The target is the Glycolipid-binding domain-containing protein from Paracoccus.

Target sequence: MVASPAIAELVGAGAHIIWRRLDLPGHDACRLWSEGAQWRLEGMAVWADALGPAQLAYEVSVDEDWITHSARIMGRVGKRALSLSVHRGEAGEWRVNGEAVPEVSGLRDIDLGFTPATNTLPIRRMRAARQDSADIAAAWLDPEDWRLKPLPQHYERQGDAWRYAAGSGFSTTITIDGDGLVTDYPPLWTQEV

Starting binder: MKKYYVAKDDDDNMIIFSDEDDKKRQAEWISENTDYKLIELEVEAEDEEDITLEDVKEEAKKQ

Computed backbone of the complex, before any changes:
């Protein structure tokens, strides 16, 4: 077994972004990169949560059709430690730390409620399919209780931007870059760099 | 009567917050960092449990 070097170059084509939160002090550094036939989002969100400082690392793996394969969320929100392993099987079954979540059965997209990173998933899939409008639902990790829940969503392309609505009440116009990473998500996130 | 804090822009895009101290602070932060405006709102209903997000949105649009 060869020991890993202290400094290594990450391989694969990729894009990077840093977001600033607009609803409280916080930032999120994220990269999107390909690995074989899969794509990965990998990031670190930090913010001033009501429960105390938050720091959550996240990784999301999707297949070539931008359907979620797995996600890992790890870190802290105040004194609350999180360690979540999310997996979506080929039959559309979802598990969190090995426990089935039938309420989101068949859904294709994880939506991490604490970051705009995962909005890229349905947008990339819809662009590849030349689909300009869709009513879908996400397997949504709710930052209020860290449970995975179905979230009805609407995406509608408006030129280079996307009209986005979630649940019964929230809507906004999301802008993206050429890689499908979110650059503006009013009033919650904006690209810092 | 139930109280809400709403951040709303000129196109009636909005986020609705409950009357809790941390939620009020989030709404204030949005108004300081975006073109959304903070609205303090009270919504009347015979039963407060029957107040919907659509009720709150419609009341916020009157402001």

Nothing here has been tested at the bench: all structures and effects on binding are a model's predictions.

## Variant 1

Problem: What do L53->Y and K57->P do in the binder's second helix?

Solution: The pair is predicted to be harmful, so the start remains the running best. Position 53 loses its faint touch on target S168, position 57 loses its hydrogen bond to the backbone of target G169, and the binder shifts. Proline cannot donate that bond and may also distort the helix.

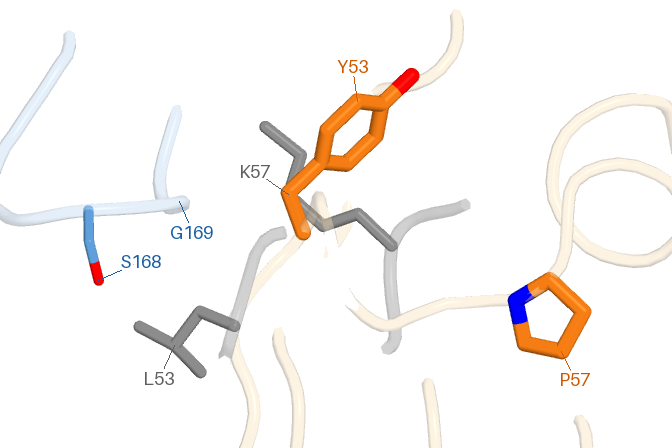
L53->Y and K57->P near target S168 and G169, with the old binder overlaid on the new pose (old side chains gray, new orange, target blue). These views use one predicted model apiece and draw its polar contacts as dashes; only those that persist from model to model count as bonds in the text.

## Variant 2

Problem: How does the first helix take D22->S, Q26->A and N33->Q?

Solution: The calculation strongly disfavors them. Binder Q33 gains hydrogen bonds to target R20 and the L22 backbone. However, the shorter S22 only grazes target A50, A26 gives up the hydrogen bond to target D23 and packing against L24, and binder T34 leaves target P187. These losses may outweigh the gain.

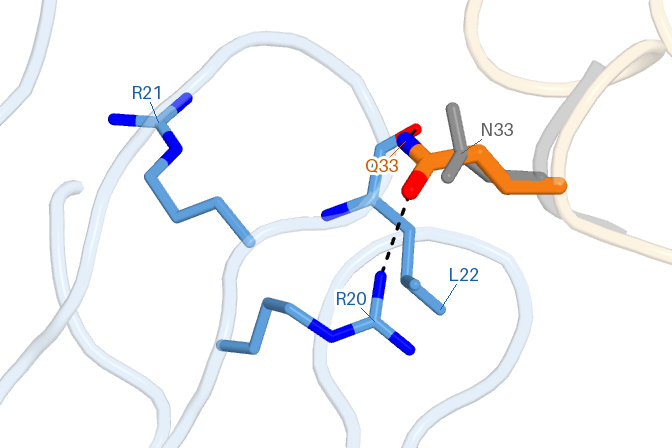
N33->Q beside target R20, R21 and L22.

## Variant 3

Problem: What follows from N13->Y in the second strand, with L53->I?

Solution: By the model, binding is far less likely, and the binder cannot be placed reliably. Binder N13 had hydrogen-bonded to target R163, while L53 only brushed target S168. Tyrosine may be too bulky for that polar site.

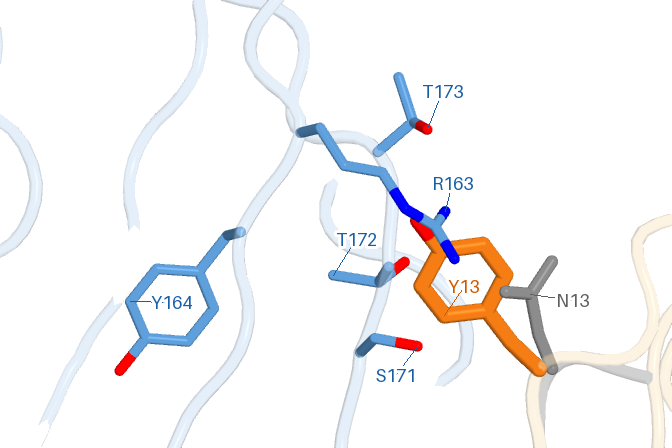
N13->Y overlaid on the earlier pose, near target R163, S171 and T172.

## Variant 4

Problem: What about three tyrosines, Q26->Y, T34->Y and L53->Y?

Solution: They are predicted to be very harmful, leaving no dependable pose. In the running best, binder Q26 hydrogen-bonds to target D23, and the small loop residue T34 fits against target L22 and P187. Rings could crowd either site.

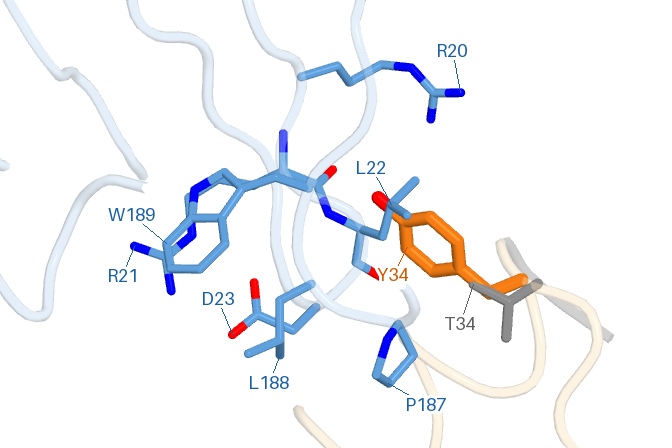
T34->Y on the earlier pose, near target L22 and P187.

## Variant 5

Problem: How do N33->H, Y36->L and L53->P fare?

Solution: This variant is heavily disfavored, and its placement is uncertain. It removes the binder's Y36 ring, which lay against target P187, and puts proline into the second helix. Either could contribute.

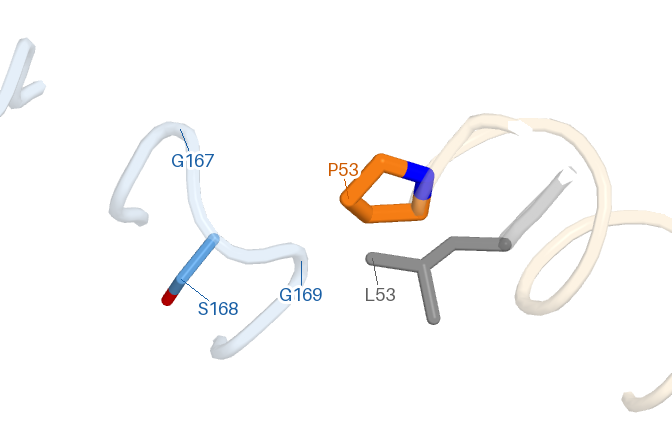
L53->P with target G167, S168 and G169.

## Variant 6

Problem: Suppose two first-helix neighbors change, D22->E and K23->I. What happens?

Solution: The model makes binding much less likely and settles on no clear arrangement. Binder D22 had rested against target A50, and K23 had formed a salt bridge with target E144. Isoleucine has no charge to offer, a plausible cost.

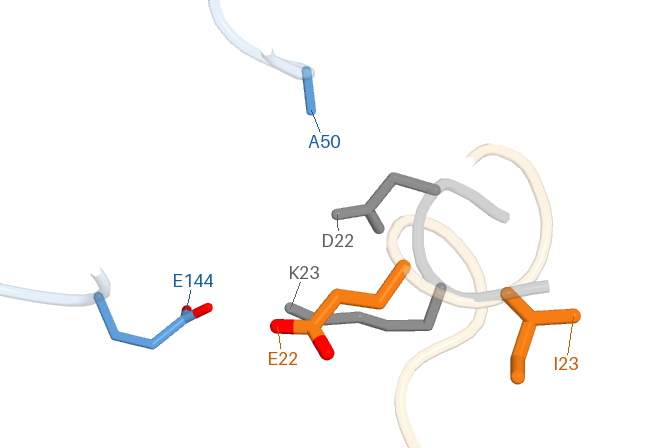
D22->E and K23->I on the earlier pose, by target A50 and E144.

## Variant 7

Problem: What comes of adding charges with Q26->E and Y36->K?

Solution: The predicted harm is large, with no trustworthy pose. Glutamate would put a negative charge beside target D23, glutamine's former partner, and lysine lacks the flat ring that covered target P187.

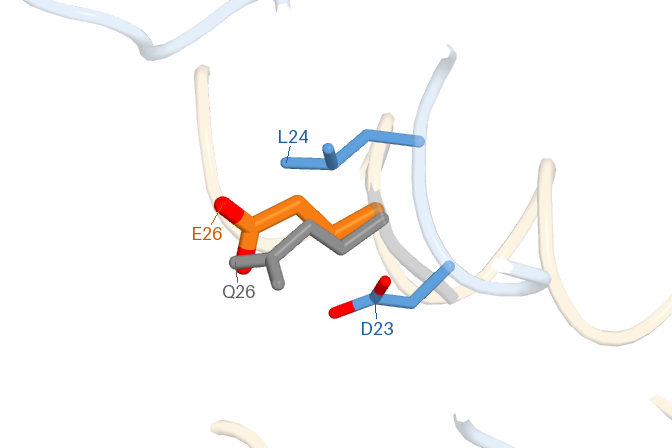
Q26->E on the earlier pose, beside target D23 and L24.

## Variant 8

Problem: Where do N33->D, Y36->F and L53->M lead?

Solution: The calculation disfavors them sharply. Yet binder D33 forms a salt bridge with target R20, F36 meets target P186 as well as P187, and M53 settles against target S168. Binder M14 also gains a backbone hydrogen bond with target S171. Although binder W29 loses target L22, the contacts do not readily explain so large a drop.

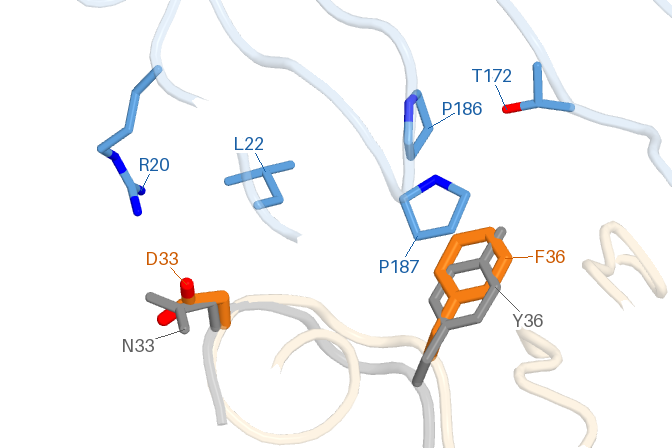
Y36->F and N33->D with target R20, L22, P186 and P187.

## Variant 9

Problem: What is the effect of three basic replacements, K23->R, N33->K and L53->R?

Solution: Binding becomes far less likely by the model, which finds no reliable pose. Arginine could in principle keep the bridge to target E144, but binder K33 might repel nearby target R20, and R53 replaces a hydrophobic helix residue. The cause remains open.

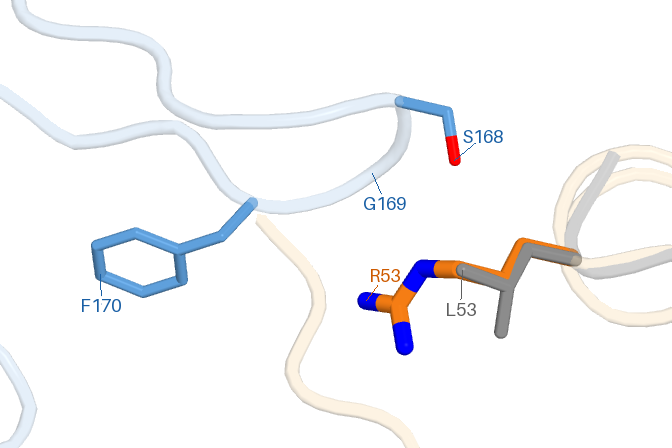
L53->R on the earlier pose, near target S168, G169 and F170.

## Variant 10

Problem: How do T34->N in the loop and K57->R in the second helix compare with the running best?

Solution: They are disfavored by the calculation. Binder N34 stays against target L22 and P187 and adds a hydrogen bond to the P187 backbone. Binder R57 keeps the bond to target G169 and adds packing there. These contacts leave the decline unexplained.

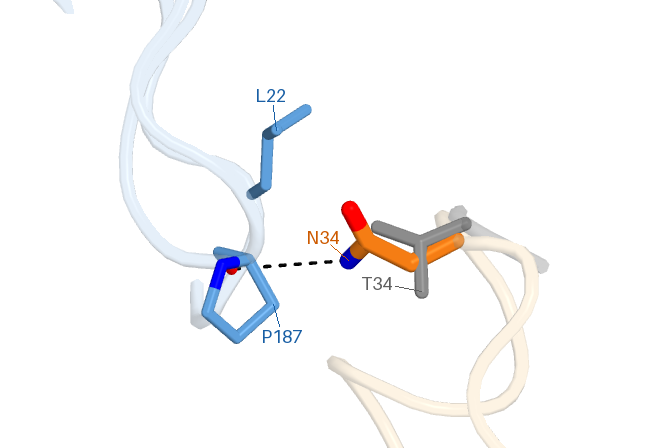
T34->N beside target L22 and P187.

## Variant 11

Problem: What should we expect from A27->G, W29->D and T34->S?

Solution: The set is predicted to be very harmful, and no pose is convincing. Binder W29 had spread across target L22 through P25, a surface that a small, charged aspartate is unlikely to cover. Position 27 had no lasting target contact, but glycine there may loosen the first helix.

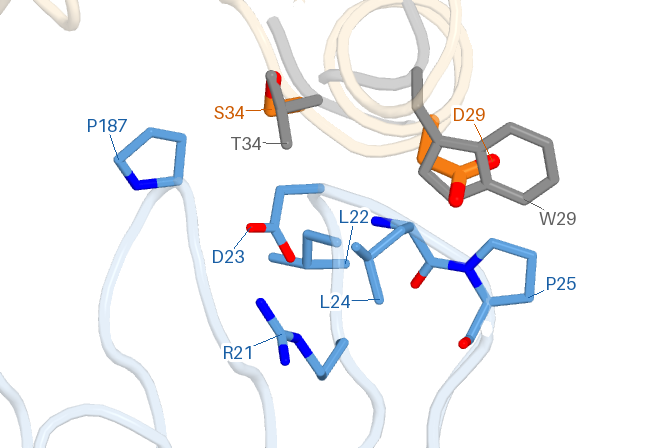
W29->D and T34->S on the earlier pose, near target L22 through P25 and P187.

## Variant 12

Problem: What happens with Q26->R, Y36->W and L53->Y?

Solution: The calculation favors this variant, which becomes the running best, carrying all three replacements forward. Binder R26 turns the hydrogen bond with target D23 into a salt bridge, despite the like charge of target R21 nearby. The broader W36 covers target P186 as well as P187, and Y53 lies against target S168 and G169.

Binder N13 trades target R163 for S171 and T172, binder M14 pairs its backbone with target S171, and binder W29 loses target L22. No single replacement can take the credit, and L53->Y also appears in two disfavored variants.

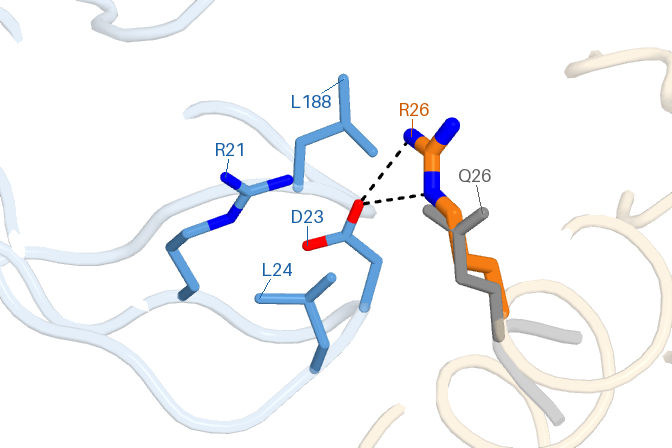
Q26->R among target R21, D23, L24 and L188.

## Variant 13

Problem: On this background, what do N13->Y and K23->M do?

Solution: They are predicted to do great harm, and the binder's position becomes uncertain. Tyrosine may disturb the close fit of binder N13 against target S171 and T172, while methionine forfeits the salt bridge with target E144.

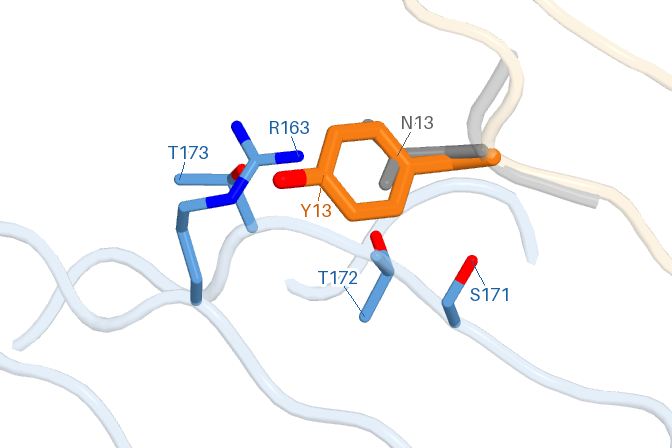
N13->Y on the earlier pose, beside target R163 and S171 through T173.

## Variant 14

Problem: How does the second strand respond to D12->T and N13->T?

Solution: This variant is less likely to bind, by the model. Both threonines hydrogen-bond to target R163, T12 through its backbone. But the backbone bonds from binder M14 to target S171 and from binder I16 to target G169 disappear, suggesting that strand pairing matters more than the new bonds.

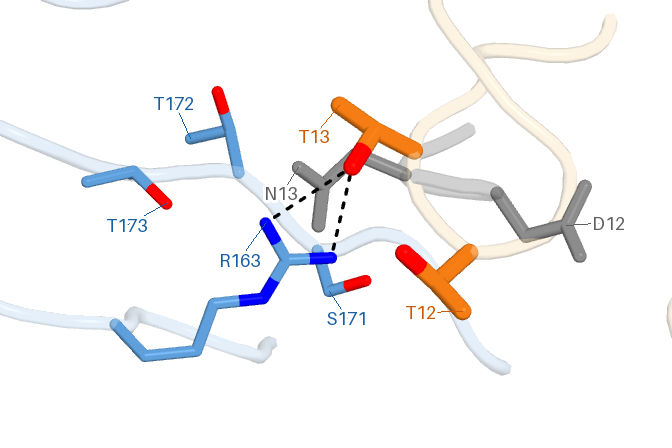
D12->T and N13->T with target R163, S171 and T172.

## Variant 15

Problem: What results from N13->S, I30->Y and W36->F?

Solution: The calculation strongly disfavors the trio and yields no dependable pose. Binder I30 had nestled against target D23 and P187, where tyrosine may not fit. The smaller S13 and F36 also offer less surface to the target's strand and prolines, respectively.

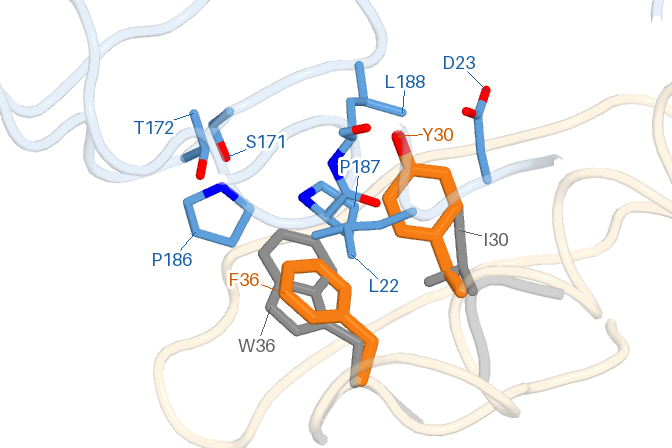
I30->Y and W36->F on the earlier pose, near target D23, P186 and P187.

## Variant 16

Problem: And I15->G and I16->P in the second strand, with K57->R?

Solution: By the model, binding is much less likely. Binder G15 loses isoleucine's hydrophobic contact with target F170 and L188. Binder P16, which has no backbone amide hydrogen, no longer pairs with target G169, and binder M14 loses its pairing with target S171. New bonds from binder D12 to target R163 and S171, and from R57 to target G169, apparently cannot compensate.

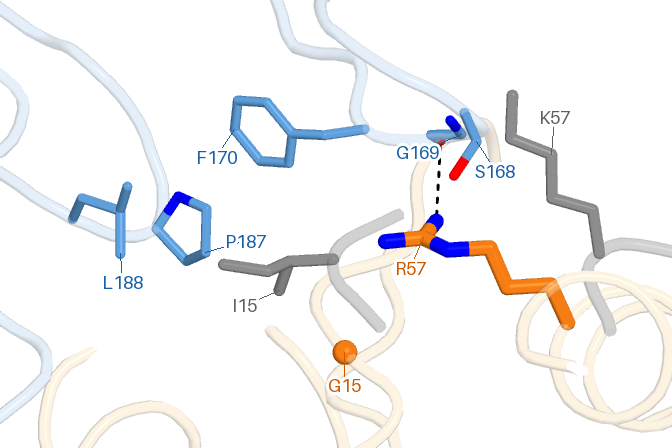
I15->G and K57->R near target G169, F170 and L188.

## Variant 17

Problem: What do S18->E in the second strand and W29->Y in the first helix bring?

Solution: They are predicted to be helpful, and both join the running best. Binder Y29 keeps tryptophan's contacts with target D23, L24 and P25 and recovers L22. Position 18 has no lasting target contact before or after, so the ring's fit is a tempting explanation, though neither replacement is tested alone.

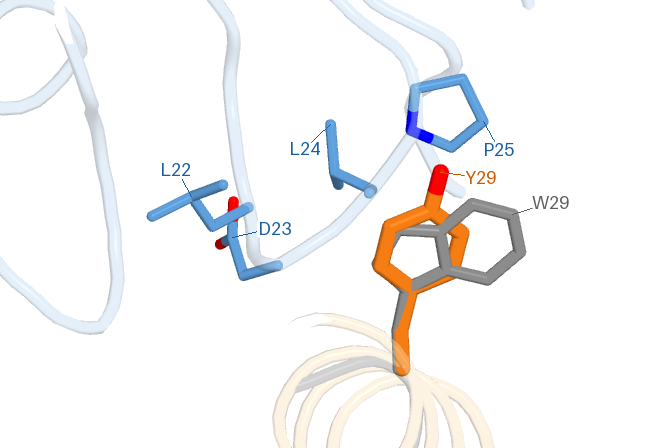
W29->Y against target L22, D23, L24 and P25.

## What the target wants

The best design overall is variant 17, carrying S18->E, Q26->R, W29->Y, Y36->W and L53->Y.

Final sequence: MKKYYVAKDDDDNMIIFEDEDDKKRRAEYISENTDWKLIELEVEAEDEEDITYEDVKEEAKKQ

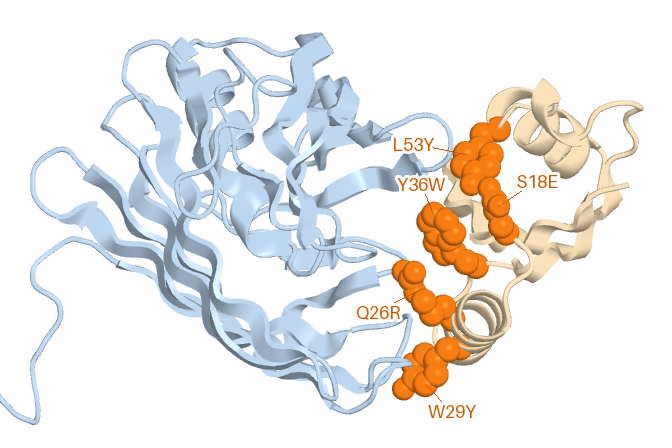
The final complex, with the target pale blue, the binder pale orange and side chains that differ from the start as orange spheres.

The predictions favor a binder strand whose M14 and I16 backbones pair with target S171 and G169, with a compact, polar N13 and a hydrophobic I15 against target F170 and L188. Along the first helix, they favor positive charges at 23 and 26, facing target E144 and D23, and an aromatic ring at 29 across target L22 through P25. Binder I30, T34 and a broad ring at 36 gather around target P187, while binder Y53 covers target S168 and G169.

The calculation disfavors variants with proline in the pairing strand or second helix, tyrosine at 13, 30 or 34, a neutral residue at 23, or an acid at 26 or 29. Because every variant combines replacements, each of these preferences is an inference.